# How a nanobody meets a DUF952 protein

The starting design is a nanobody (VHH) that sits against loops and helices of a DUF952 domain-containing protein from Rhodobacterales, using its framework as well as its CDR loops.

Target sequence: MLIYKIFSDDEWATLQANGDTLGAPIDLADGFVHFSTAEQATETAAKHFAGRDGLMVLALDTDAMGEALKWEVSRGDALFPHLYRALRLDEVIWAKPLPLVDGRHQFPDDMTCG

Starting design: QVQLVESGGGLVQAGGSLRLSCAASRYPSGTYAMAWFRRAPGKEREFVAAIYWKGGSTYYADSVKGRFTISRDHAKNTVSLQMNSLRPEDTAVYYCAILGYVEVGGEYKRLDYWGQGTRVTVSA

Predicted structure:
């Protein structure tokens, strides 16, 4: 199953340079790396990244993450994937730009909601 | 055991500067970053700045970018936060943290250490 992370270009560059990351500032603050399902990603972008350029979307495979990945209740009583360790570069399946076009982020076609 | 001690807090007028320091008794092998967080009255703790242990890259919250600088002093084995152009909104308790991980049973686990905090008050 694929899950997704929205990073700034700088956050993506840091992951590439270091080989791992404890995440964006919100992830550092909360103590785990926040992810989204494909269905959750559009709302995440609209709520937390509105109007922002310079974003990347990363795809991760949950099968590689083991017990450190937990599904926890968050907004709207929905389960969200949280990683309680460093995200490794070798866990990234692909990384693609998330452009802002006409006020909306344009997600890659290879994201499937089911 | 890892102990973190913050210092340098105090009362300052808006537009002024303060320099916070954080001394750790040791840096565990799994240390990923040193960071500063803050908690303002009636608000939740928020991220301020981090310096990554490998490579030394820095990261800042948008609200402090351009005004605050995090740095590591290898000679003193400390991490500092230089806070310039302070505003009343910067009033908070500031916490130093070691952010890291440890391998237990073949799995990485998050392991963080926190200081007790130092108070910064910025008067109008």
């Amino acid at each position: 199953m694929l899950i997704y992370k929205i990073f700034s270009d700088d956050e993506w560059a840091t992951l590439q340079a270091n080989g791992d990351t404890l995440g964006a500032p919100i992830d550092l603050a909360d103590g785990f790396v926040h992810f989204s399902t494909a269905e959750q990603a559009t709302e995440t972008a609209a709520k937390h990244f509105a109007g922002r350029d310079g974003l990347m979307v990363l795809a991760l495979d949950t099968d590689a993450m083991g017990e450190a990945l937990k599904w926890e209740v968050s907004r709207g009583d929905a389960l969200f994937p949280h990683l309680y360790r460093a995200l490794r570069l070798d866990e990234v399946i692909w990384a693609k730009p998330l452009p802002l076009v006409d006020g909306r982020h344009q997600f890659p076609d290879d994201m499937t909601c089911g | 055991q890892v102990q973190l001690v913050e210092s340098g807090g105090g009362l300052v007028q808006a537009g002024g500067s303060l320099r916070l320091s954080c001394a750790a008794s040791r840096y565990p092998s799994g240390t990923y970053a040193m960071a500063w967080f803050r908690r303002a009255p009636g608000k939740e703790r928020e991220f301020v700045a981090a310096i990554y242990w490998k490579g030394g890259s820095t990261y800042y919250a948008d609200s402090v970018k351009g005004r605050f600088t995090i740095s590591r002093d290898h000679a003193k084995n400390t991490v500092s936060l230089q806070m310039n152009s302070l505003r009343p909104e910067d009033t908070a308790v500031y916490y130093c943290a070691i952010l890291g991980y440890v391998e237990v049973g073949g799995e990485y686990k998050r392991l963080d250490y926190w200081g007790q905090g130092t108070r910064v008050t910025v008067s109008a």

Nothing here was measured: structures and outcomes alike are computer predictions. Residues are numbered sequentially along each chain, not by an antibody scheme.

The binder's framework residues Phe37 and Phe47 together cover target Pro25, Leu28 and Ala29. In CDR1, Tyr32 rests on target Leu22. In CDR2, Tyr52 meets target Thr14, while Tyr59 lies against target Pro25 and Glu11, hydrogen bonding to the latter. In CDR3, Leu99 contacts target Leu28, Tyr108 leans on target Arg85, and Arg110 lies over target Gly31 and hydrogen bonds to the target backbone at Leu28.

Each candidate changes binder residues in the best design so far, and its changes are carried forward only where stated.

## The CDR loops around the target site

What do Tyr101Arg, Glu107Ser and Arg110Leu, all in CDR3, do together?

Result: They are predicted to destabilize the complex. Tyr101 and Glu107 only graze the target, whereas Arg110 makes a hydrogen bond that a leucine side chain cannot. That loss is a plausible cause, but the candidate cannot be placed reliably and the changes are not separated.

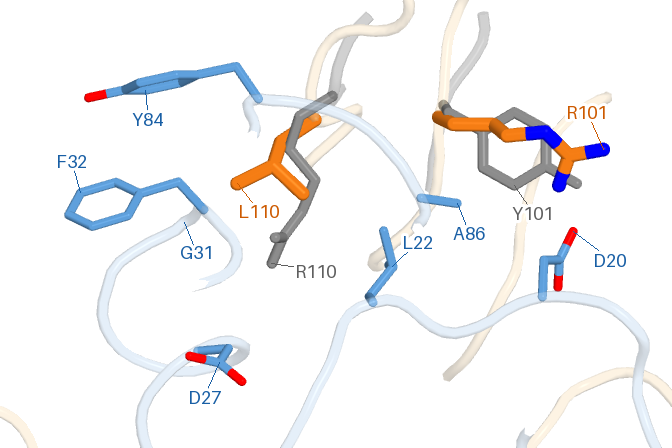
Arg110Leu and Tyr101Arg overlaid on the earlier pose near target Gly31, Tyr84 and Ala86, with old side chains gray, new ones orange and target residues blue. The close-ups each come from a single predicted structure, whose polar contacts are dashed; the discussion ignores those that don't recur across predictions.

How does Tyr32Phe in CDR1 fare?

Result: It is predicted to be tolerated, without a gain. The ring keeps target Leu22 and also reaches Asp20 and Thr21, suggesting that the hydroxyl is dispensable.

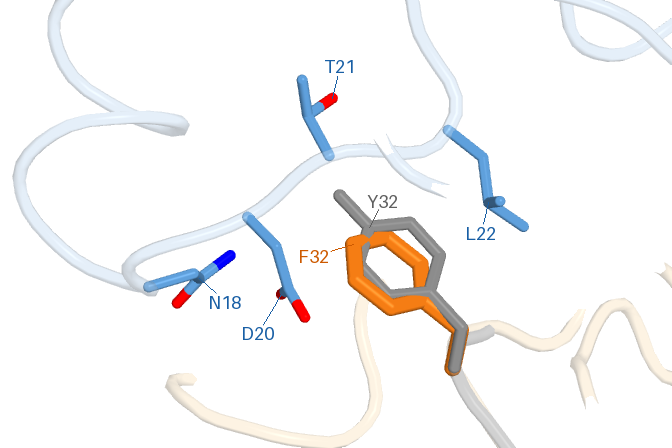
Tyr32Phe beside target Asp20, Thr21 and Leu22.

What follows from Leu99Lys in CDR3?

Result: Predicted affinity decreases. Leucine offers target Leu28 a nonpolar partner, and lysine may bring a charge that this arrangement cannot satisfy, though its position is uncertain.

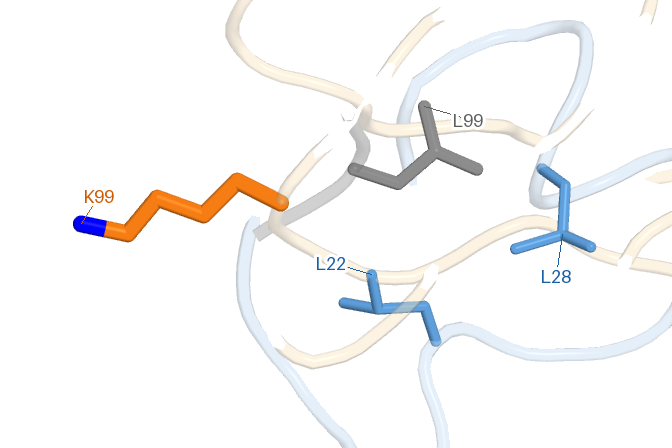
Leu99Lys overlaid on the earlier pose, with target Leu22 and Leu28.

What does Tyr52Arg do in CDR2?

Result: The candidate scores level with the starting design. Arginine leaves target Thr14 for Asn18 and forms a salt bridge with target Asp20. Costs elsewhere may offset this: binder Tyr59 no longer lies against target Glu11, and binder Glu107 approaches the similarly charged target Glu67.

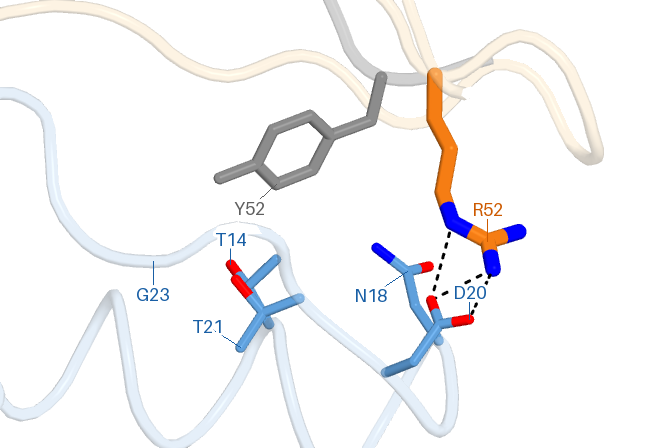
Tyr52Arg among target Thr14, Asn18 and Asp20.

How does the complex respond to Tyr108Phe in CDR3?

Result: Predicted affinity is about unchanged. Tyrosine rests on target Arg85, while phenylalanine only brushes it and Tyr84, so close contact here seems to matter little.

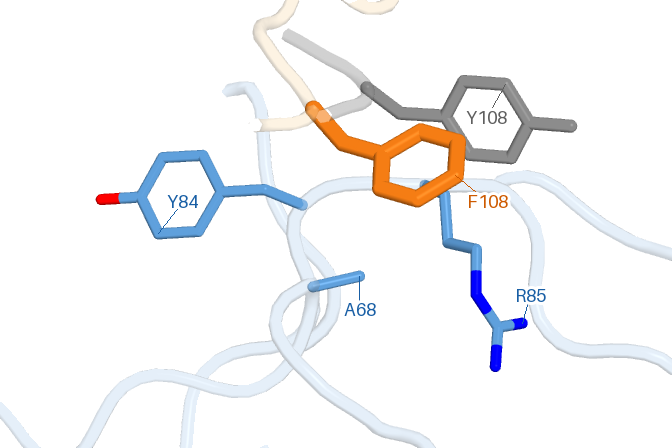
Tyr108Phe near target Tyr84 and Arg85, with the old binder overlaid on the new pose.

## Contacts with target Glu11, Thr14 and the Leu28 region

What is the joint effect of Tyr59Ile, Leu99Trp and Arg110Leu?

Result: They are predicted to diminish binding. The side chains that hydrogen bond to target Glu11 and the Leu28 backbone are gone, and a bulky ring replaces the leucine beside target Leu28. No dependable structure shows which matters most.

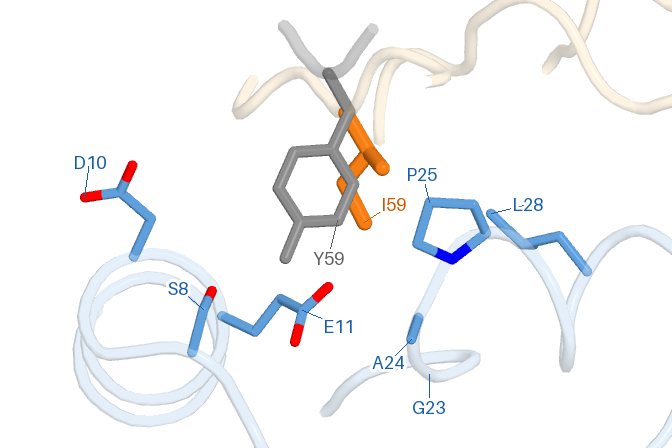
Tyr59Ile with target Glu11, Pro25 and Leu28.

How do Tyr52Leu, Leu99Met and Tyr101Leu fare as a set?

Result: The candidate scores below the starting design. The original residues meet target Thr14, Leu28 and, faintly, Ala86. The replacements are all nonpolar, but their contacts are too uncertain to explain the decline.

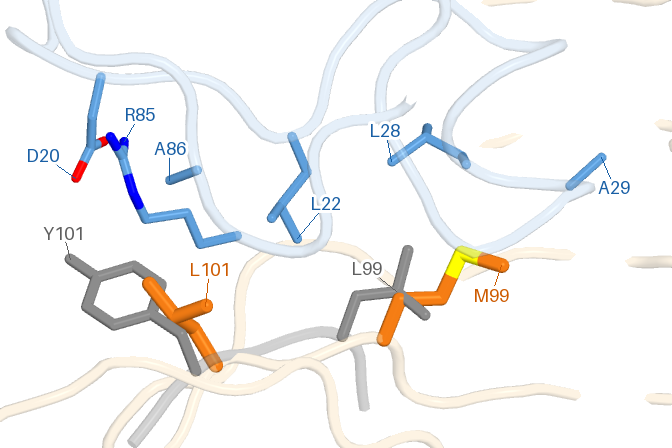
Tyr101Leu and Leu99Met near target Leu22, Leu28 and Ala86.

What happens with Tyr32Pro, Tyr101Leu and Arg110Met?

Result: The combination is predicted to be damaging, and its placement is unclear. Proline removes the ring at target Leu22 and may distort CDR1, while methionine cannot reproduce arginine's bond to the target backbone. Any of the changes could contribute.

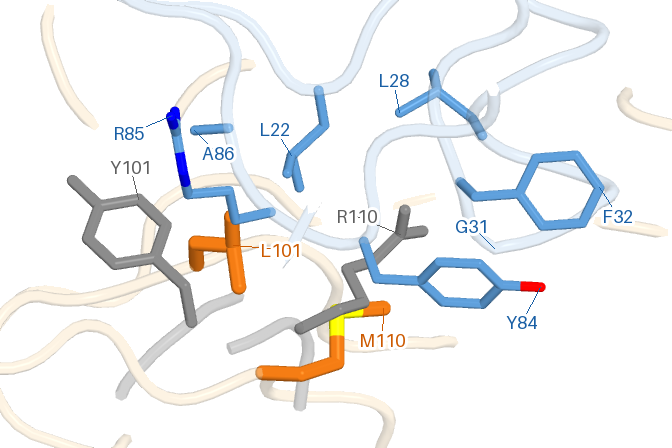
Tyr101Leu and Arg110Met overlaid on the earlier pose, near target Leu28, Gly31 and Ala86.

What does Tyr59Ala do alone?

Result: It is predicted to destabilize the complex. The new arrangement is unresolved, but a methyl group can neither hydrogen bond to target Glu11 nor cover Pro25 as a ring does. Either role, or both, may matter.

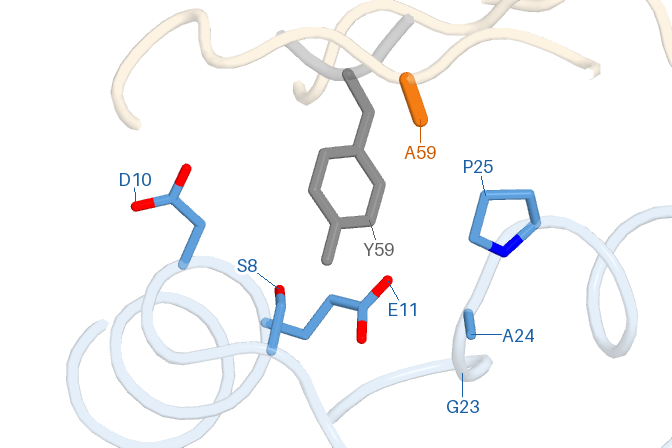
Tyr59Ala facing target Glu11 and Pro25.

And Arg110Gly alone?

Result: Predicted affinity falls, with no trustworthy placement. Glycine has no side chain to reach the target's Leu28 backbone or cover Gly31, and it may loosen CDR3. This isolated change suggests that losing Arg110 also hurts the earlier combinations.

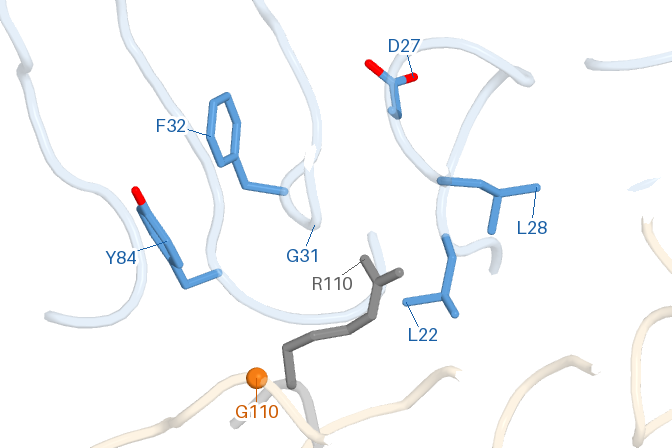
Arg110Gly with target Leu28, Gly31 and Tyr84.

What is the effect of Tyr52Ser?

Result: It is predicted to diminish binding, so the starting design still stands. Serine's contacts are uncertain. Since long arginine is tolerated, serine may simply be too small to replace the ring beside target Thr14.

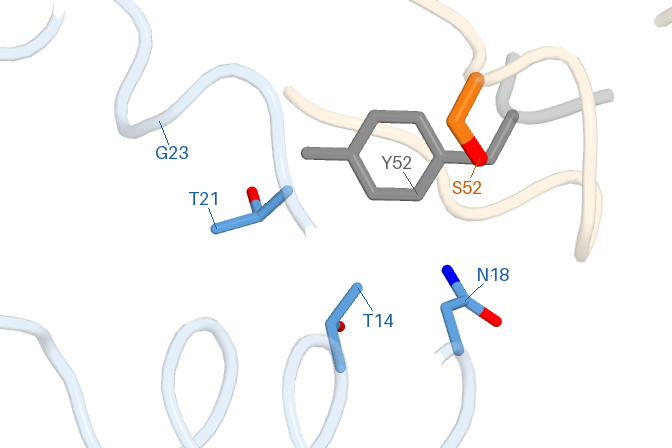
Tyr52Ser near target Thr14, Asn18 and Thr21.

How do Tyr32Ser, Tyr52Leu and Arg110Lys behave together?

Result: They score below the starting design and leave the binding geometry in doubt. The rings at target Leu22 and Thr14 are removed. Lysine keeps the positive charge but lacks arginine's flat array of hydrogen bond donors, although its own effect cannot be singled out.

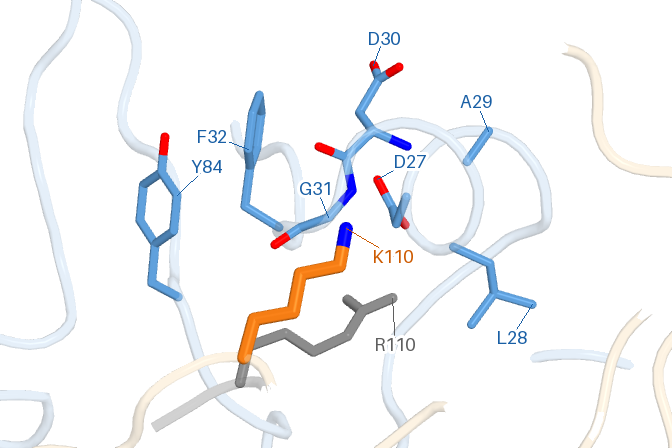
Arg110Lys overlaid on the earlier pose, beside target Leu28, Asp30 and Gly31.

What comes of Tyr32Asp, Lys109Tyr and Arg110Asp?

Result: The set is predicted to be damaging. Lys109 only skims target Tyr84, but the aspartates replace a ring on nonpolar target Leu22 and a donor to the target backbone. Negative charge plausibly suits neither site, though no reliable structure confirms this.

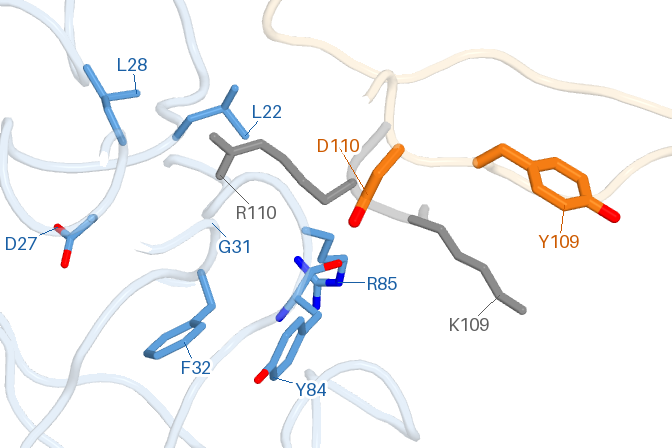
Arg110Asp and Lys109Tyr overlaid on the earlier pose, with target Leu28, Gly31 and Tyr84.

## CDR1 and CDR2 along target Thr14 to Leu22

What does Lys54Leu do in CDR2?

Result: Predicted affinity decreases. Lysine makes only glancing contact with target Asn18, and leucine cannot be located with confidence, so the contacts do not explain this outcome.

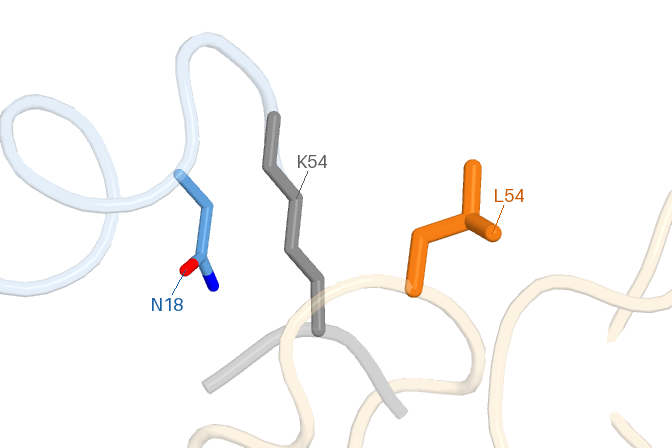
Lys54Leu beside target Asn18.

How does Tyr32Trp compare?

Result: It is predicted to be tolerated, but is not carried forward. Tryptophan keeps target Leu22 and extends to Asp20 and Ala86. As with phenylalanine, wider contact brings no evident benefit.

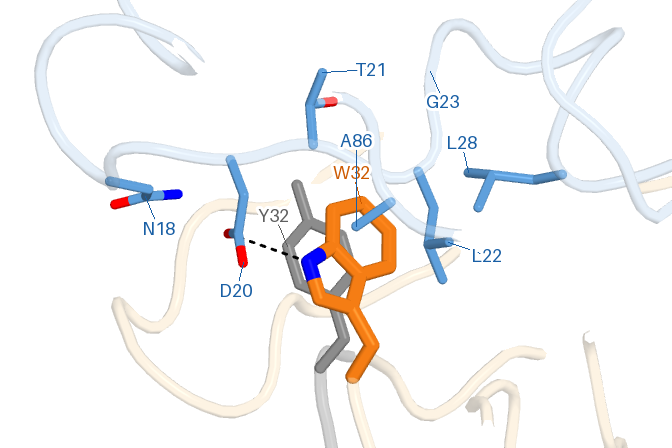
Tyr32Trp among target Asp20, Leu22 and Ala86.

What does Tyr52Leu do by itself?

Result: It is predicted to be advantageous and joins the best design so far. The contacts do not explain the gain: leucine only brushes target Thr14 and Asn18, while binder Phe37 and Tyr59 lose their close fit with target Leu28 and Glu11, respectively. The earlier combinations containing Tyr52Leu show how companion changes can hide a useful one.

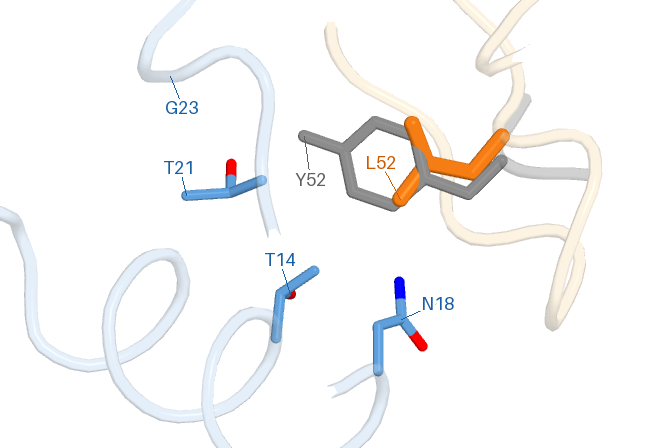
Tyr52Leu near target Thr14 and Asn18.

## CDR3 and its neighbors between target Leu28 and Tyr84

With Leu52 in the binder, what is the effect of Leu99Arg?

Result: It is predicted to destabilize the complex severely, and Leu99 stays. A nonpolar partner of target Leu28 is removed, and no convincing arrangement emerges. As with lysine, the charge may find no polar partners in this setting.

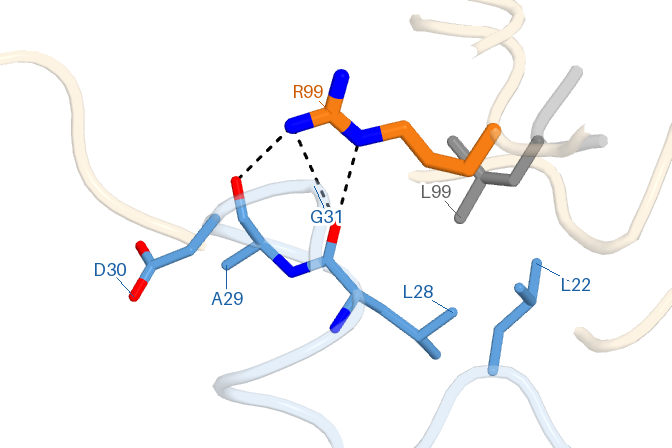
Leu99Arg with target Leu22, Leu28 and Ala29.

What do Pro28Ile, Leu52Phe and Tyr101Phe do together?

Result: They are predicted to boost binding, and all are carried forward. The binder shifts. Phe52 settles against target Thr14 and Thr21, and position 101 trades target Ala86 for Leu22, Tyr84 and Arg85. Binder Thr31, Ser57 and Tyr59 gain contact with target Leu22, Thr14 and Glu11, respectively, while binder Tyr32 leaves target Leu22 and Thr21, giving up a hydrogen bond to the latter.

The nonpolar rings may fit these surfaces better. However, binder position 28 could reshape CDR1 despite having no steady target contact before or after, so no single change earns the credit.

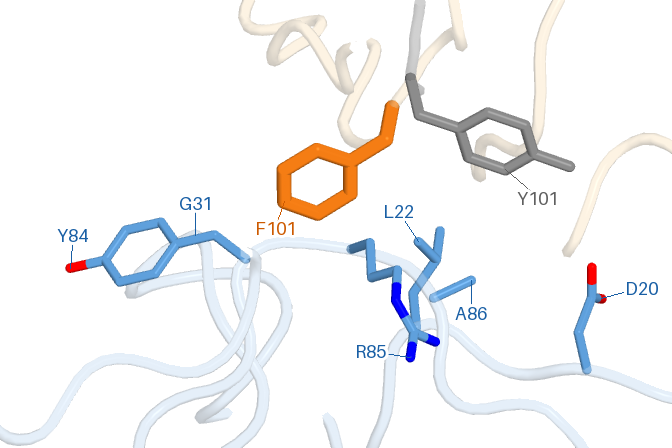
Tyr101Phe among target Leu22, Tyr84, Arg85 and Ala86.

With Ile28, Phe52 and Phe101 in the binder, what is the effect of Leu99Arg?

Result: Predicted affinity increases, and the change is kept. Arginine preserves contact with target Leu28 and adds hydrogen bonds to the backbone of Leu28 and Ala29. Binder Arg110 also gains a bond to the target's Gly31 backbone and contact with Tyr84. The shifted binder presumably brings backbone oxygens within arginine's reach, which would explain why the same change now has the opposite effect.

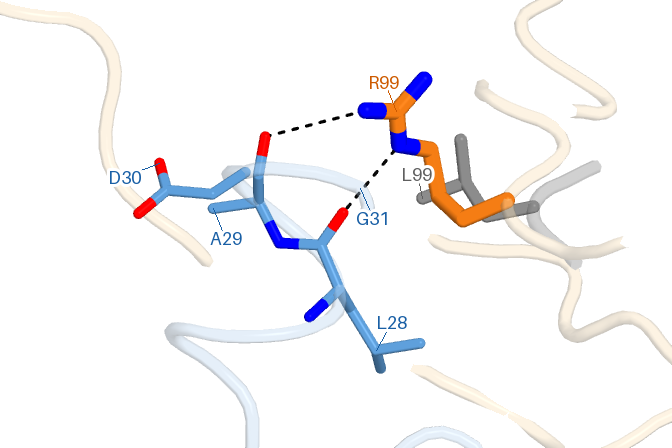
Leu99Arg with target Leu28, Ala29, Asp30 and Gly31.

## The interface as a whole

The best design overall carries Pro28Ile, Tyr52Phe, Leu99Arg and Tyr101Phe. It scores far above the start, and its interface is predicted with moderate confidence.

Final design: QVQLVESGGGLVQAGGSLRLSCAASRYISGTYAMAWFRRAPGKEREFVAAIFWKGGSTYYADSVKGRFTISRDHAKNTVSLQMNSLRPEDTAVYYCAIRGFVEVGGEYKRLDYWGQGTRVTVSA

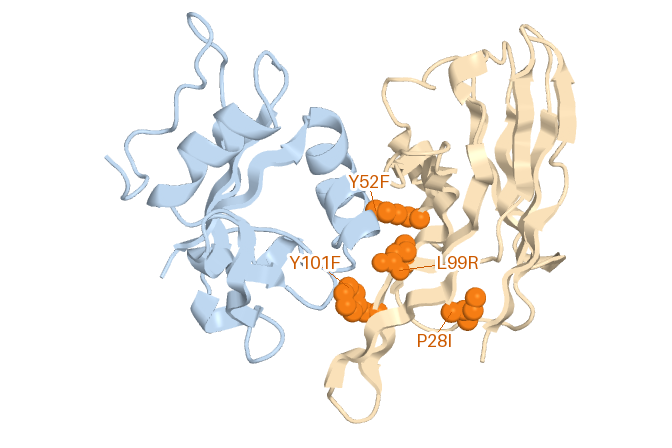
The final complex, with the target pale blue, the binder pale orange and side chains that differ from the start as orange spheres.

The predictions favor a binder that donates hydrogen bonds to the target backbone from Leu28 to Gly31 and surrounds that stretch with aromatic rings. Binder Arg110 ends up bonded to target Asp30 and Gly31, and every candidate lacking it scores lower. Arg99 serves target Leu28 and Ala29, but is favored only after Ile28, Phe52 and Phe101 arrive. Before that, leucine is preferred to either arginine or lysine.

Among the binder's rings, Tyr59 covers target Glu11 and Pro25, and framework Phe37 and Phe47, never varied, meet target Ala29 and Pro25. Phe52 spans target Thr14, Thr21, Leu22 and Leu28, while Phe101 lies against target Leu22, Tyr84 and Arg85. Position 52 appears to suit a sizeable nonpolar side chain, and positions 32 and 108 accept the other aromatic residues tried without gain.

The predictions argue against shrinking binder position 59 to alanine or 52 to serine, replacing Arg110, exchanging Lys54 for leucine, or placing a positive charge at 99 without the surrounding changes that appear to accommodate it.